# Design review: an antibody Fv against the HMA domain of ATPase V

The starting antibody covered a surface made up of a β-strand, the loop following it and a neighbouring helix. That surface belonged to the HMA domain of probable copper-exporting P-type ATPase V from Mycobacterium tuberculosis. All structures and binding outcomes here were computed, not measured.

Target sequence: MRVCVTGFNVDAVRAVAIEETVSQVTGVHAVHAYPRTASVVIWYSPELGDTAAVLSAITKAQHVPA

Starting Fv: VH: EVQLVESGGGLVQPGGSLRLSCAASGFTLGNYGTHWVRQAPGKGLEWVAYIYAVLDSTSYADSVKGRFTISADTSKNTAYLQMNSLRAEDTAVYYCARDNLKVEIDGGPSSDPTKSYWGQGTLVTVSS VL: DIQMTQSPSSLSASVGDRVTITCRASQSDYYPVAWYQQKPGKAPKLLIYSASTLESGVPSRFSGSRSGTDFTLTISSLQPEDFATYYCQQLEDTPYTFGQGTKVEIK

Folding the sequences together gives this model.
């Protein structure tokens, strides 16, 4: 499954933190954060992982202290 | 114009059941998180549940877990809160709200600003 | 569960005053905190998300900040339309708990 998440500020620092945090979630194959468009694209397998954990990781990573 | 309209509130006896509806217009409900938040008369806000329909993800406050079920019908662009085994402490105005986090299956990068929106609330009274 | 302890429970202020409201989170390494304004008989309105990001259309006199587990909403110059009740909400982990609220009243 491929999802695009928007609606929050994505800068270069948050982009790295988002990718590091989300990539560790079980079932996530790839994650890319795009500061130019303030978006995060995630490829994951919902049958292998916990979809709520993906959502939680995105929410937490957007608030990383700089 | 984005709108959320709650309905289905009313008076119900303890142990009874009620289903609340949250009808969305001006956006695709399934692409956003929908939350239920309640407020007892003269009291503060209490988060109740969320659904992200596109992710098939739900969560509940401990006070309602096992009694309430949040769901969505994307063909009707409507979210629901099924409330069973109602108690006096469930008496409140129930709001549905859309958060500002957009999630799309096979969507591309987007710079669209998003906003949080709340409905007007629907009153649930649980009393003998 | 993360508890949000909000203070003060109420305050009185004059138009033009600087107003500060604080929420303390009981635990957390991440701090996705939102601030809401609610007027009597109305639904809450989001002011601040991600602790310090202003929602679209919210006046710049509102700001949010964080120091450790302490979160602050500041109104730099209080206006007549700002008399309301304010709530913080943590969005780190479910249940997404709110603070108890702060009623801002005209002096």
């Amino acid at each position: 499954m491929r999802v695009c998440v928007t609606g929050f500020n994505v800068d270069a620092v948050r982009a790295v933190a988002i990718e590091e945090t989300v990539s560790q979630v079980t079932g996530v194959h790839a994650v890319h954060a795009y500061p130019r468009t303030a978006s995060v694209v995630i490829w994951y397998s919902p049958e292998l992982g916990d979809t709520a954990a993906v959502l939680s990781a995105i929410t937490k990573a957007q608030h990383v202290p700089a | 114009e984005v709108q959320l309209v709650e309905s289905g509130g009313g008076l119900v006896q303890p142990g009874g059941s009620l289903r609340l509806s949250c009808a969305a217009s001006g956006f695709t409900l399934g692409n956003y998180g929908t939350h239920w938040v309640r407020q007892a008369p003269g009291k503060g806000l209490e988060w109740v549940a969320y659904i992200y329909a596109v992710l098939d993800s739900t969560s509940y406050a401990d006070s309602v877990k096992g009694r309430f079920t949040i769901s969505a019908d994307t063909s009707k662009n409507t979210a629901y809160l099924q409330m069973n085994s109602l108690r006096a402490e469930d008496t409140a105005v129930y709001y549905c709200a859309r958060d500002n986090l957009k999630v799309e299956i096979d969507g591309g990068p987007s710079s669209d600003p998003t906003k949080s929106y709340w409905g007007q609330g629907t009153l649930v009274t649980v009393s003998s | 569960d993360i508890q949000m302890t909000q203070s003060p429970s109420s305050l009185s202020a004059s138009v033009g005053d600087r107003v500060t409201i604080t929420c303390r989170a009981s635990q957390s390494d991440y701090y996705p905190v939102a601030w809401y304004q609610q007027k009597p008989g109305k639904a809450p309105k989001l002011l601040i998300y991600s602790a310090s990001t202003l929602e679209s259309g919210v006046p710049s006199r509102f700001s949010g900040s964080r120091s450790g587990t302490d979160f602050t909403l500041t109104i730099s110059s209080l206006q007549p339309e700002d008399f309301a009740t304010y709530y913080c909400q943590q969005l780190e982990d479910t249940p997404y708990t709110f603070g108890q609220g702060t009623k801002v009243e005209i002096k």

Numbering is sequential along each chain; binder residues are marked VH or VL, and all others are the target's. In CDR-H3, VH Lys102, VH Glu104 and VH Asp106 paired backbone to backbone with Thr6, Cys4 and Arg2. CDR-H2 and the VL loops covered the helix from Thr51 to His63. Each step mutated the best design so far, called the incumbent.

## Step 1: VH Leu55→Arg and VH Ser110→Asp

This pair was predicted to be strongly destabilizing for binding, and the starting design stayed. VH Leu55 had rested against target Thr51 and Leu55, and VH Ser110 against Thr6. The variant could not be placed reliably on the target. Putting charge into these uncharged contacts may have been costly, but neither mutation was tested alone.

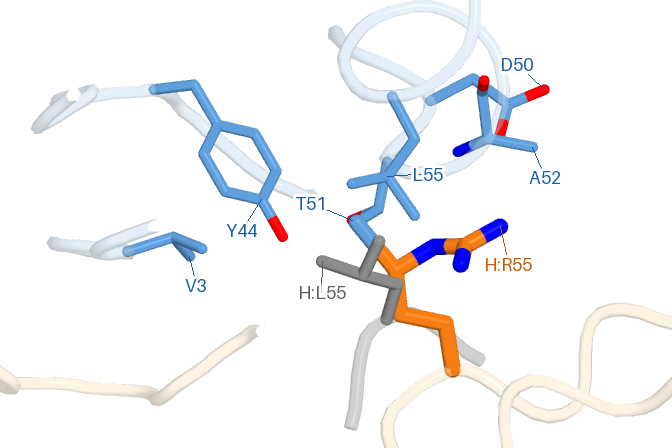
VH Leu55→Arg, with the old side chain gray and the new one orange, beside target residues in blue, including Thr51 and Leu55. Only one of the repeated predictions is pictured each time, with dashes for its possible hydrogen bonds; a bond that most other predictions lack is treated as absent in the text.

## Step 2: VH Tyr52→Arg and VL Tyr49→Phe

The predicted affinity came out even with the incumbent's, so neither mutation was kept. VH Arg52 gave up the tyrosine's contact with target Leu55, while VL Phe49 still grazed Gly7 but no longer Phe8. VH Thr114 gained contact with Thr6. Neither tyrosine appeared essential.

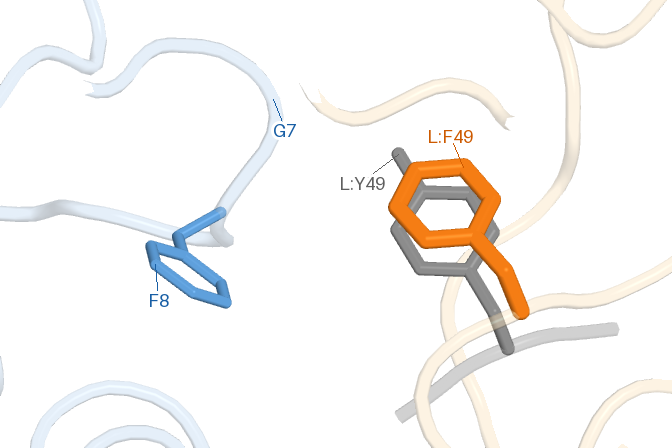
VL Tyr49→Phe near target Gly7 and Phe8.

## Step 3: VH Asn100→Tyr and VH Gly108→Tyr

The Fv carrying both tyrosines matched the incumbent in modelled binding and was set aside. VH Tyr100 extended its position's reach to Gln62, and VH Tyr108 to Arg2, but both only skimmed the surface. A new salt bridge from VH Asp106 to Arg2 brought no evident net benefit.

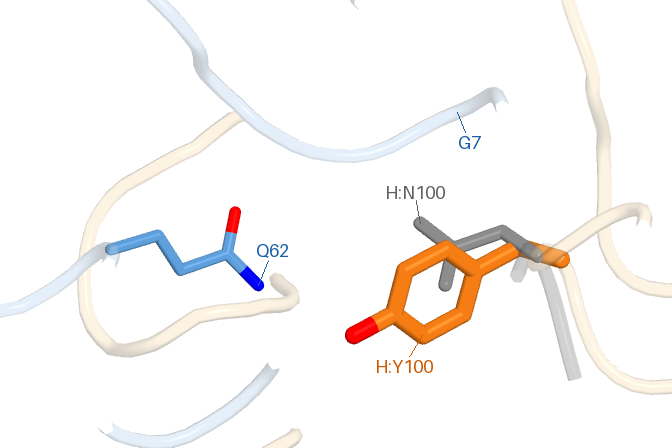
VH Asn100→Tyr near target Gly7 and Gln62.

## Step 4: VH Leu101→Ile and VH Gly108→Trp

With these mutations, the complex was predicted to form more readily, and the variant became the incumbent. VH Ile101 lay against Gly7 and Phe8, where leucine had met Val5 and Phe8. VH Gly108 had only brushed Cys4, whereas tryptophan settled against Arg2 and Trp43. VH Ile105 gained Met1, and VL Pro32 lost its packing with His63. An indole suits arginine and aromatic neighbours, which may explain the gain, although the isoleucine could have contributed too.

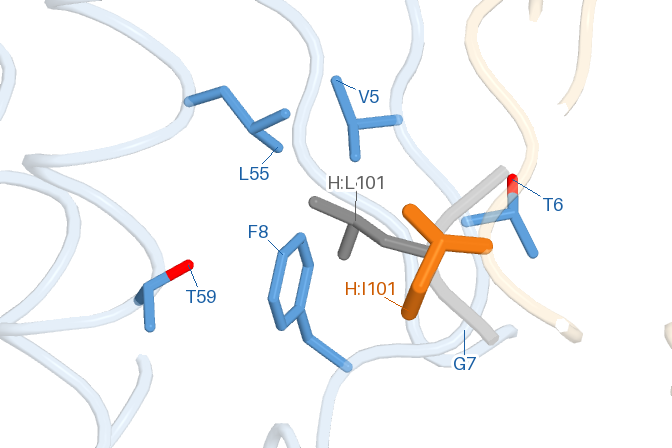
VH Leu101→Ile among target Val5, Gly7 and Phe8.

## Step 5: VH Asp106→Glu and VH Gly107→Arg

This variant was expected to bind less avidly than the incumbent and was dropped. VH Glu106 kept the backbone bonds to Arg2 and added a salt bridge, but VH Arg107 lost the glycine's hydrogen bond to that residue. VH Ile105 also left Met1, although other CDR-H3 residues gained Val3, Cys4 and Gly7. The turn may have needed glycine's flexibility, or tolerated a positive charge poorly beside Arg2.

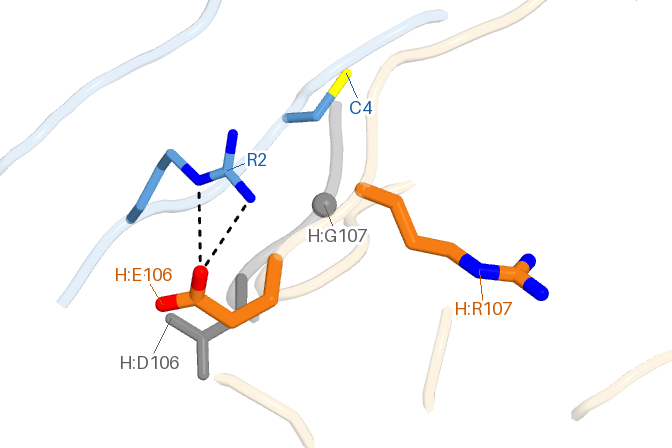
VH Asp106→Glu and VH Gly107→Arg beside target Arg2 and Cys4.

## Step 6: VH Gly107→Pro and VH Trp108→Gly

The computed verdict on this pair was destabilizing for binding, leaving the incumbent in place. VH Pro107 met Cys4 but lost the hydrogen bond to Arg2, and removing the indole gave up its contacts with Arg2 and Trp43. The binder shifted, and VH Ile101 came away from Gly7 and Phe8. New contacts at Gly7 and Lys60 apparently did not compensate. A stiffer turn, the missing ring or both could have been responsible.

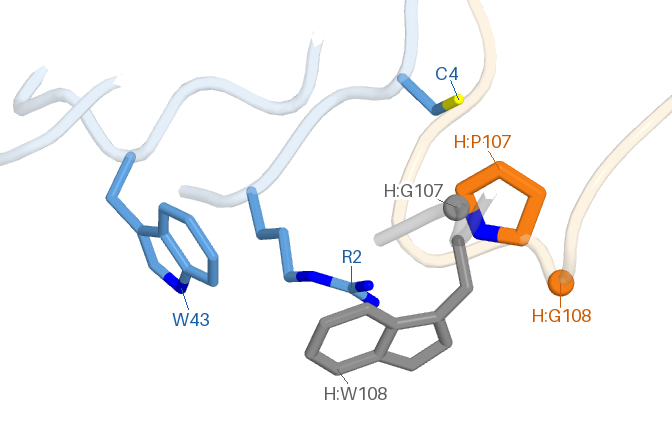
VH Gly107→Pro and VH Trp108→Gly with target Arg2, Cys4 and Trp43.

## Step 7: VH Tyr52→Arg and VL Ser50→Arg

In predicted affinity, this variant came out ahead and became the incumbent. VL Ser50 had lightly touched Asn9 and Gln62. Arginine there hydrogen-bonded to the backbone of Gly7 and Phe8 and lay along Phe8 and Asn9, as suits a long donor facing a loop. VH Arg52 only grazed target Leu55, replacing a tyrosine that by then had no stable contact. Since that mutation had also appeared in the neutral step 2, VL Arg50 was the likelier contributor, though it was not isolated.

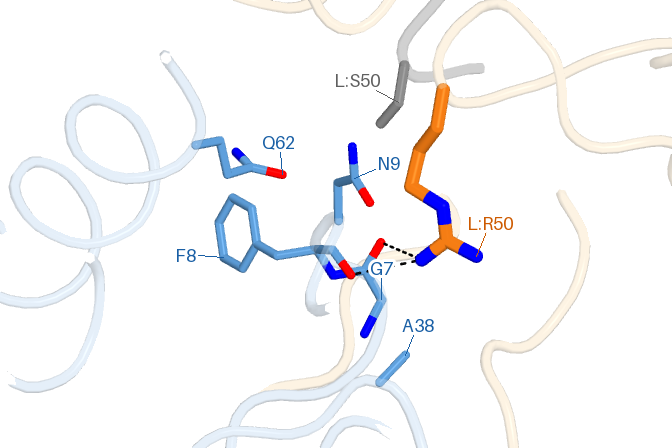
VL Ser50→Arg beside target Gly7, Phe8 and Asn9.

## Step 8: VH Asn100→Gly and VL Tyr30→His

Carrying these mutations, the Fv equalled the incumbent in predicted binding and did not replace it. VH Gly100 skimmed Thr6 and Gly7 as asparagine had. VL His30 stayed against His63 but lost a backbone hydrogen bond, suggesting that this bond mattered little.

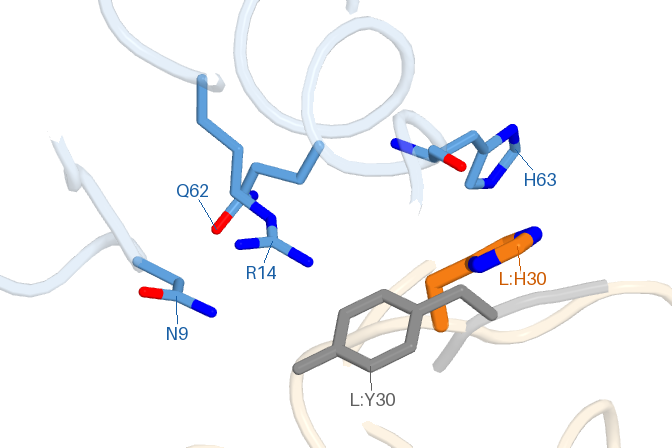
VL Tyr30→His near target Gln62 and His63.

## Step 9: VH Pro109→Glu and VL Tyr30→His

After these mutations, the complex was predicted to form about as readily, and the incumbent stood. VH Pro109 had nestled among Tyr34, Thr37, Ser39 and Val41. Glutamate kept Tyr34 and Thr37, hydrogen-bonded to the latter and formed a salt bridge with Arg36. VL His30 behaved as before. The polar gains, with new packing elsewhere, may have offset the lost proline contacts.

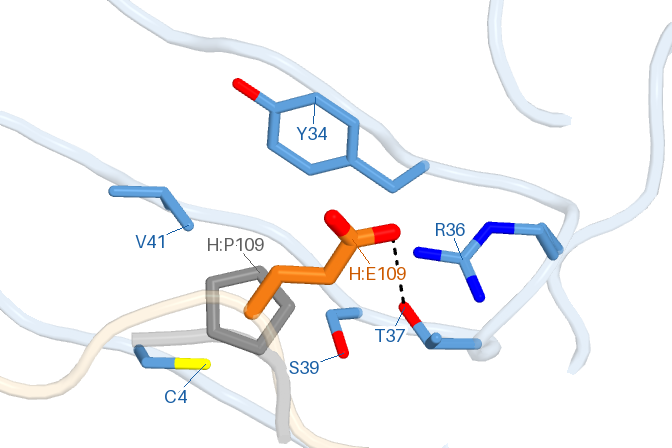
VH Pro109→Glu among target Tyr34, Arg36 and Thr37.

## Step 10: VH Val103→Leu and VH Pro113→Leu

The double leucine variant was predicted to bind less avidly and was discarded. VH Leu103 added Val3 to the valine's contacts with target Val5 and Leu55, while VH Leu113 lost the proline's faint touch on Thr6. These contacts did not explain the decline; the proline may have helped shape CDR-H3.

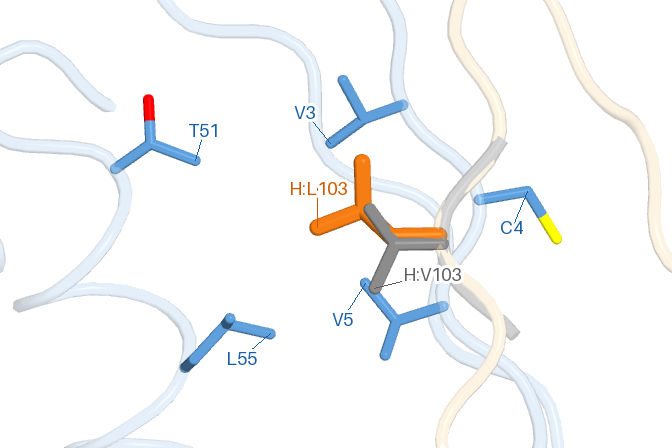
VH Val103→Leu beside target Val3, Val5 and Leu55.

## Step 11: VL Tyr30→Asn and VL Arg50→Trp

This change was computed to be neutral for binding and was not adopted. VL Asn30 let go of His63. VL Trp50 retained the hydrogen bond to Gly7 and the packing against Phe8, but not the arginine's other contacts. A large hydrogen-bond donor therefore seemed sufficient there, even without a charge.

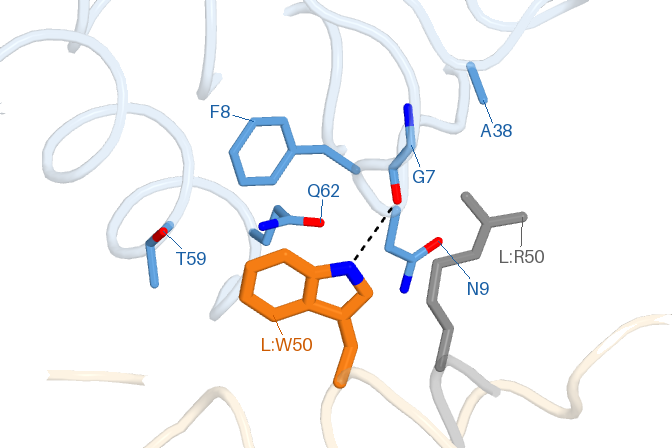
VL Arg50→Trp near target Gly7, Phe8 and Asn9.

## Step 12: VH Ile101→Gln and VH Pro109→Leu

The modelled affinity fell far behind that of the incumbent, which was retained. VH Ile101 had covered Gly7 and Phe8, and VH Pro109 the patch around Tyr34. No trustworthy arrangement emerged for the variant, so its contacts were unknown. A polar amide beside Phe8 and an altered loop shape were both plausible causes.

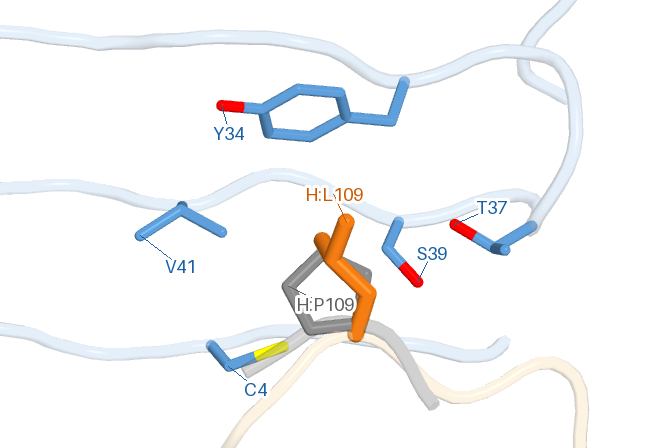
VH Pro109→Leu with target Tyr34, Thr37, Ser39 and Val41.

## Step 13: VH Pro109→Thr and VH Pro113→Tyr

With both prolines replaced, the Fv underperformed the incumbent in predicted binding and was not kept. Neither new residue held a consistent contact, so the Tyr34 patch and the light touch on Thr6 were lost, although VH Arg52 settled against target Leu55. As in step 10, removing proline may have loosened the loop.

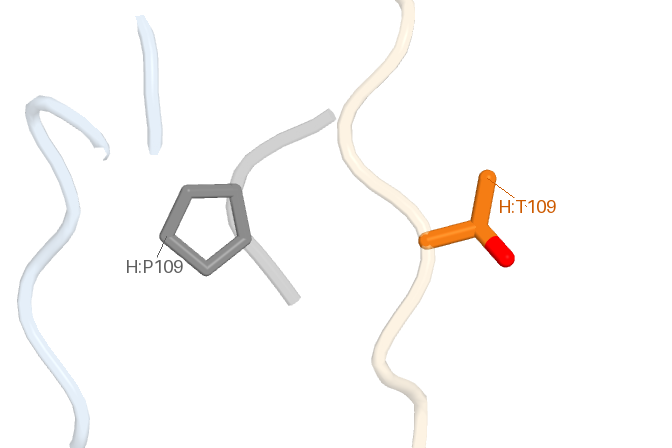
VH Pro109→Thr, with the old binder laid onto the new pose and no target residue near enough to draw.

## Step 14: VH Val54→Asn and VH Ser110→Leu

This variant was expected to bind more avidly and became the incumbent. Neither old residue had a stable contact at this stage, and the new ones made only glancing ones: VH Asn54 with Met1, and VH Leu110 with Thr37. Elsewhere, VH Arg52 closed onto target Leu55 and VH Val103 onto Val3, while VH Pro109 lost Thr37 and Ser39. The benefit may have come from this reseating, as the direct contacts explained little.

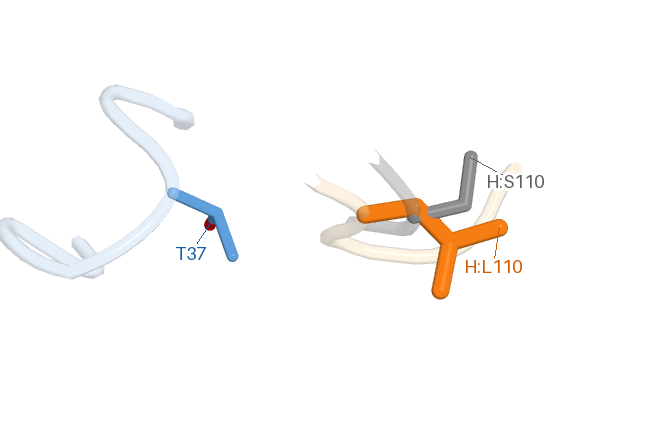
VH Ser110→Leu beside target Thr37.

## Step 15: VH Ser111→Ala and VL Pro32→Ala

The predicted verdict on the two alanines was neutral, and the incumbent remained. VH Ala111 brushed Thr37 as serine had. VL Ala32 lost faint contacts with Thr59 and His63, while VL Glu92 gained Thr59. Both replaced side chains seemed peripheral.

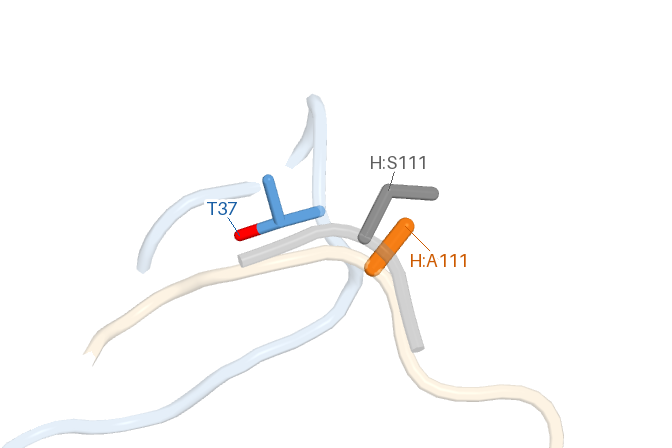
VH Ser111→Ala beside target Thr37.

## The resulting design and what the predictions favored

The best design came from step 14 and was predicted to bind far better than the start, with moderate confidence in its modelled interface. It carried VH Tyr52→Arg, Val54→Asn, Leu101→Ile, Gly108→Trp and Ser110→Leu, together with VL Ser50→Arg.

Final Fv: VH: EVQLVESGGGLVQPGGSLRLSCAASGFTLGNYGTHWVRQAPGKGLEWVAYIRANLDSTSYADSVKGRFTISADTSKNTAYLQMNSLRAEDTAVYYCARDNIKVEIDGWPLSDPTKSYWGQGTLVTVSS VL: DIQMTQSPSSLSASVGDRVTITCRASQSDYYPVAWYQQKPGKAPKLLIYRASTLESGVPSRFSGSRSGTDFTLTISSLQPEDFATYYCQQLEDTPYTFGQGTKVEIK

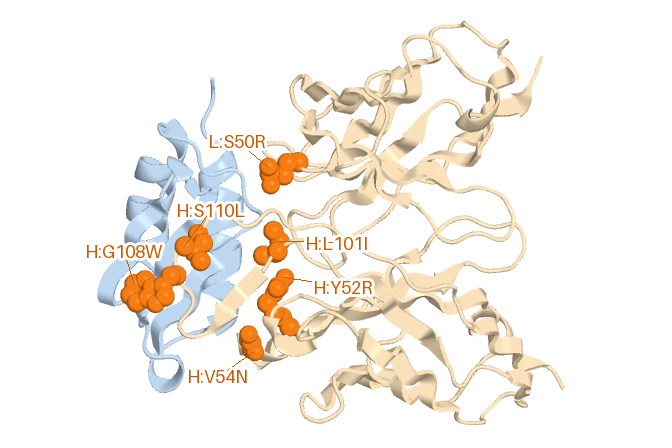
The whole final complex, with the target pale blue, the binder pale orange and side chains that differ from the start as orange spheres.

The predictions favored a CDR-H3 paired with the target's first strand through the backbones of VH Lys102, VH Glu104 and VH Asp106, followed by glycine at VH 107. Nonpolar side chains flanked this pairing: VH Ile101 on Gly7 and Phe8, VH Val103 on Val3, Val5 and Leu55, and VH Ile105 on Met1. VH Arg52 and VH Leu55 covered one end of the helix, while VL Asp29, VL Tyr31 and VL Glu92 held His63 at the other.

A large hydrogen-bond donor suited VL 50, and proline or glutamate suited VH 109. VH Trp108 and VH Leu110 each arrived in a favorable pair, though neither was among the final design's main contacts. Since mutations always came in pairs, the cautions remained tentative. The predictions disfavored variants that put charge at VH 55 and VH 110, made VH 101 polar, or replaced VH Gly107 or VH Pro113, and no variant that added a salt bridge improved predicted binding.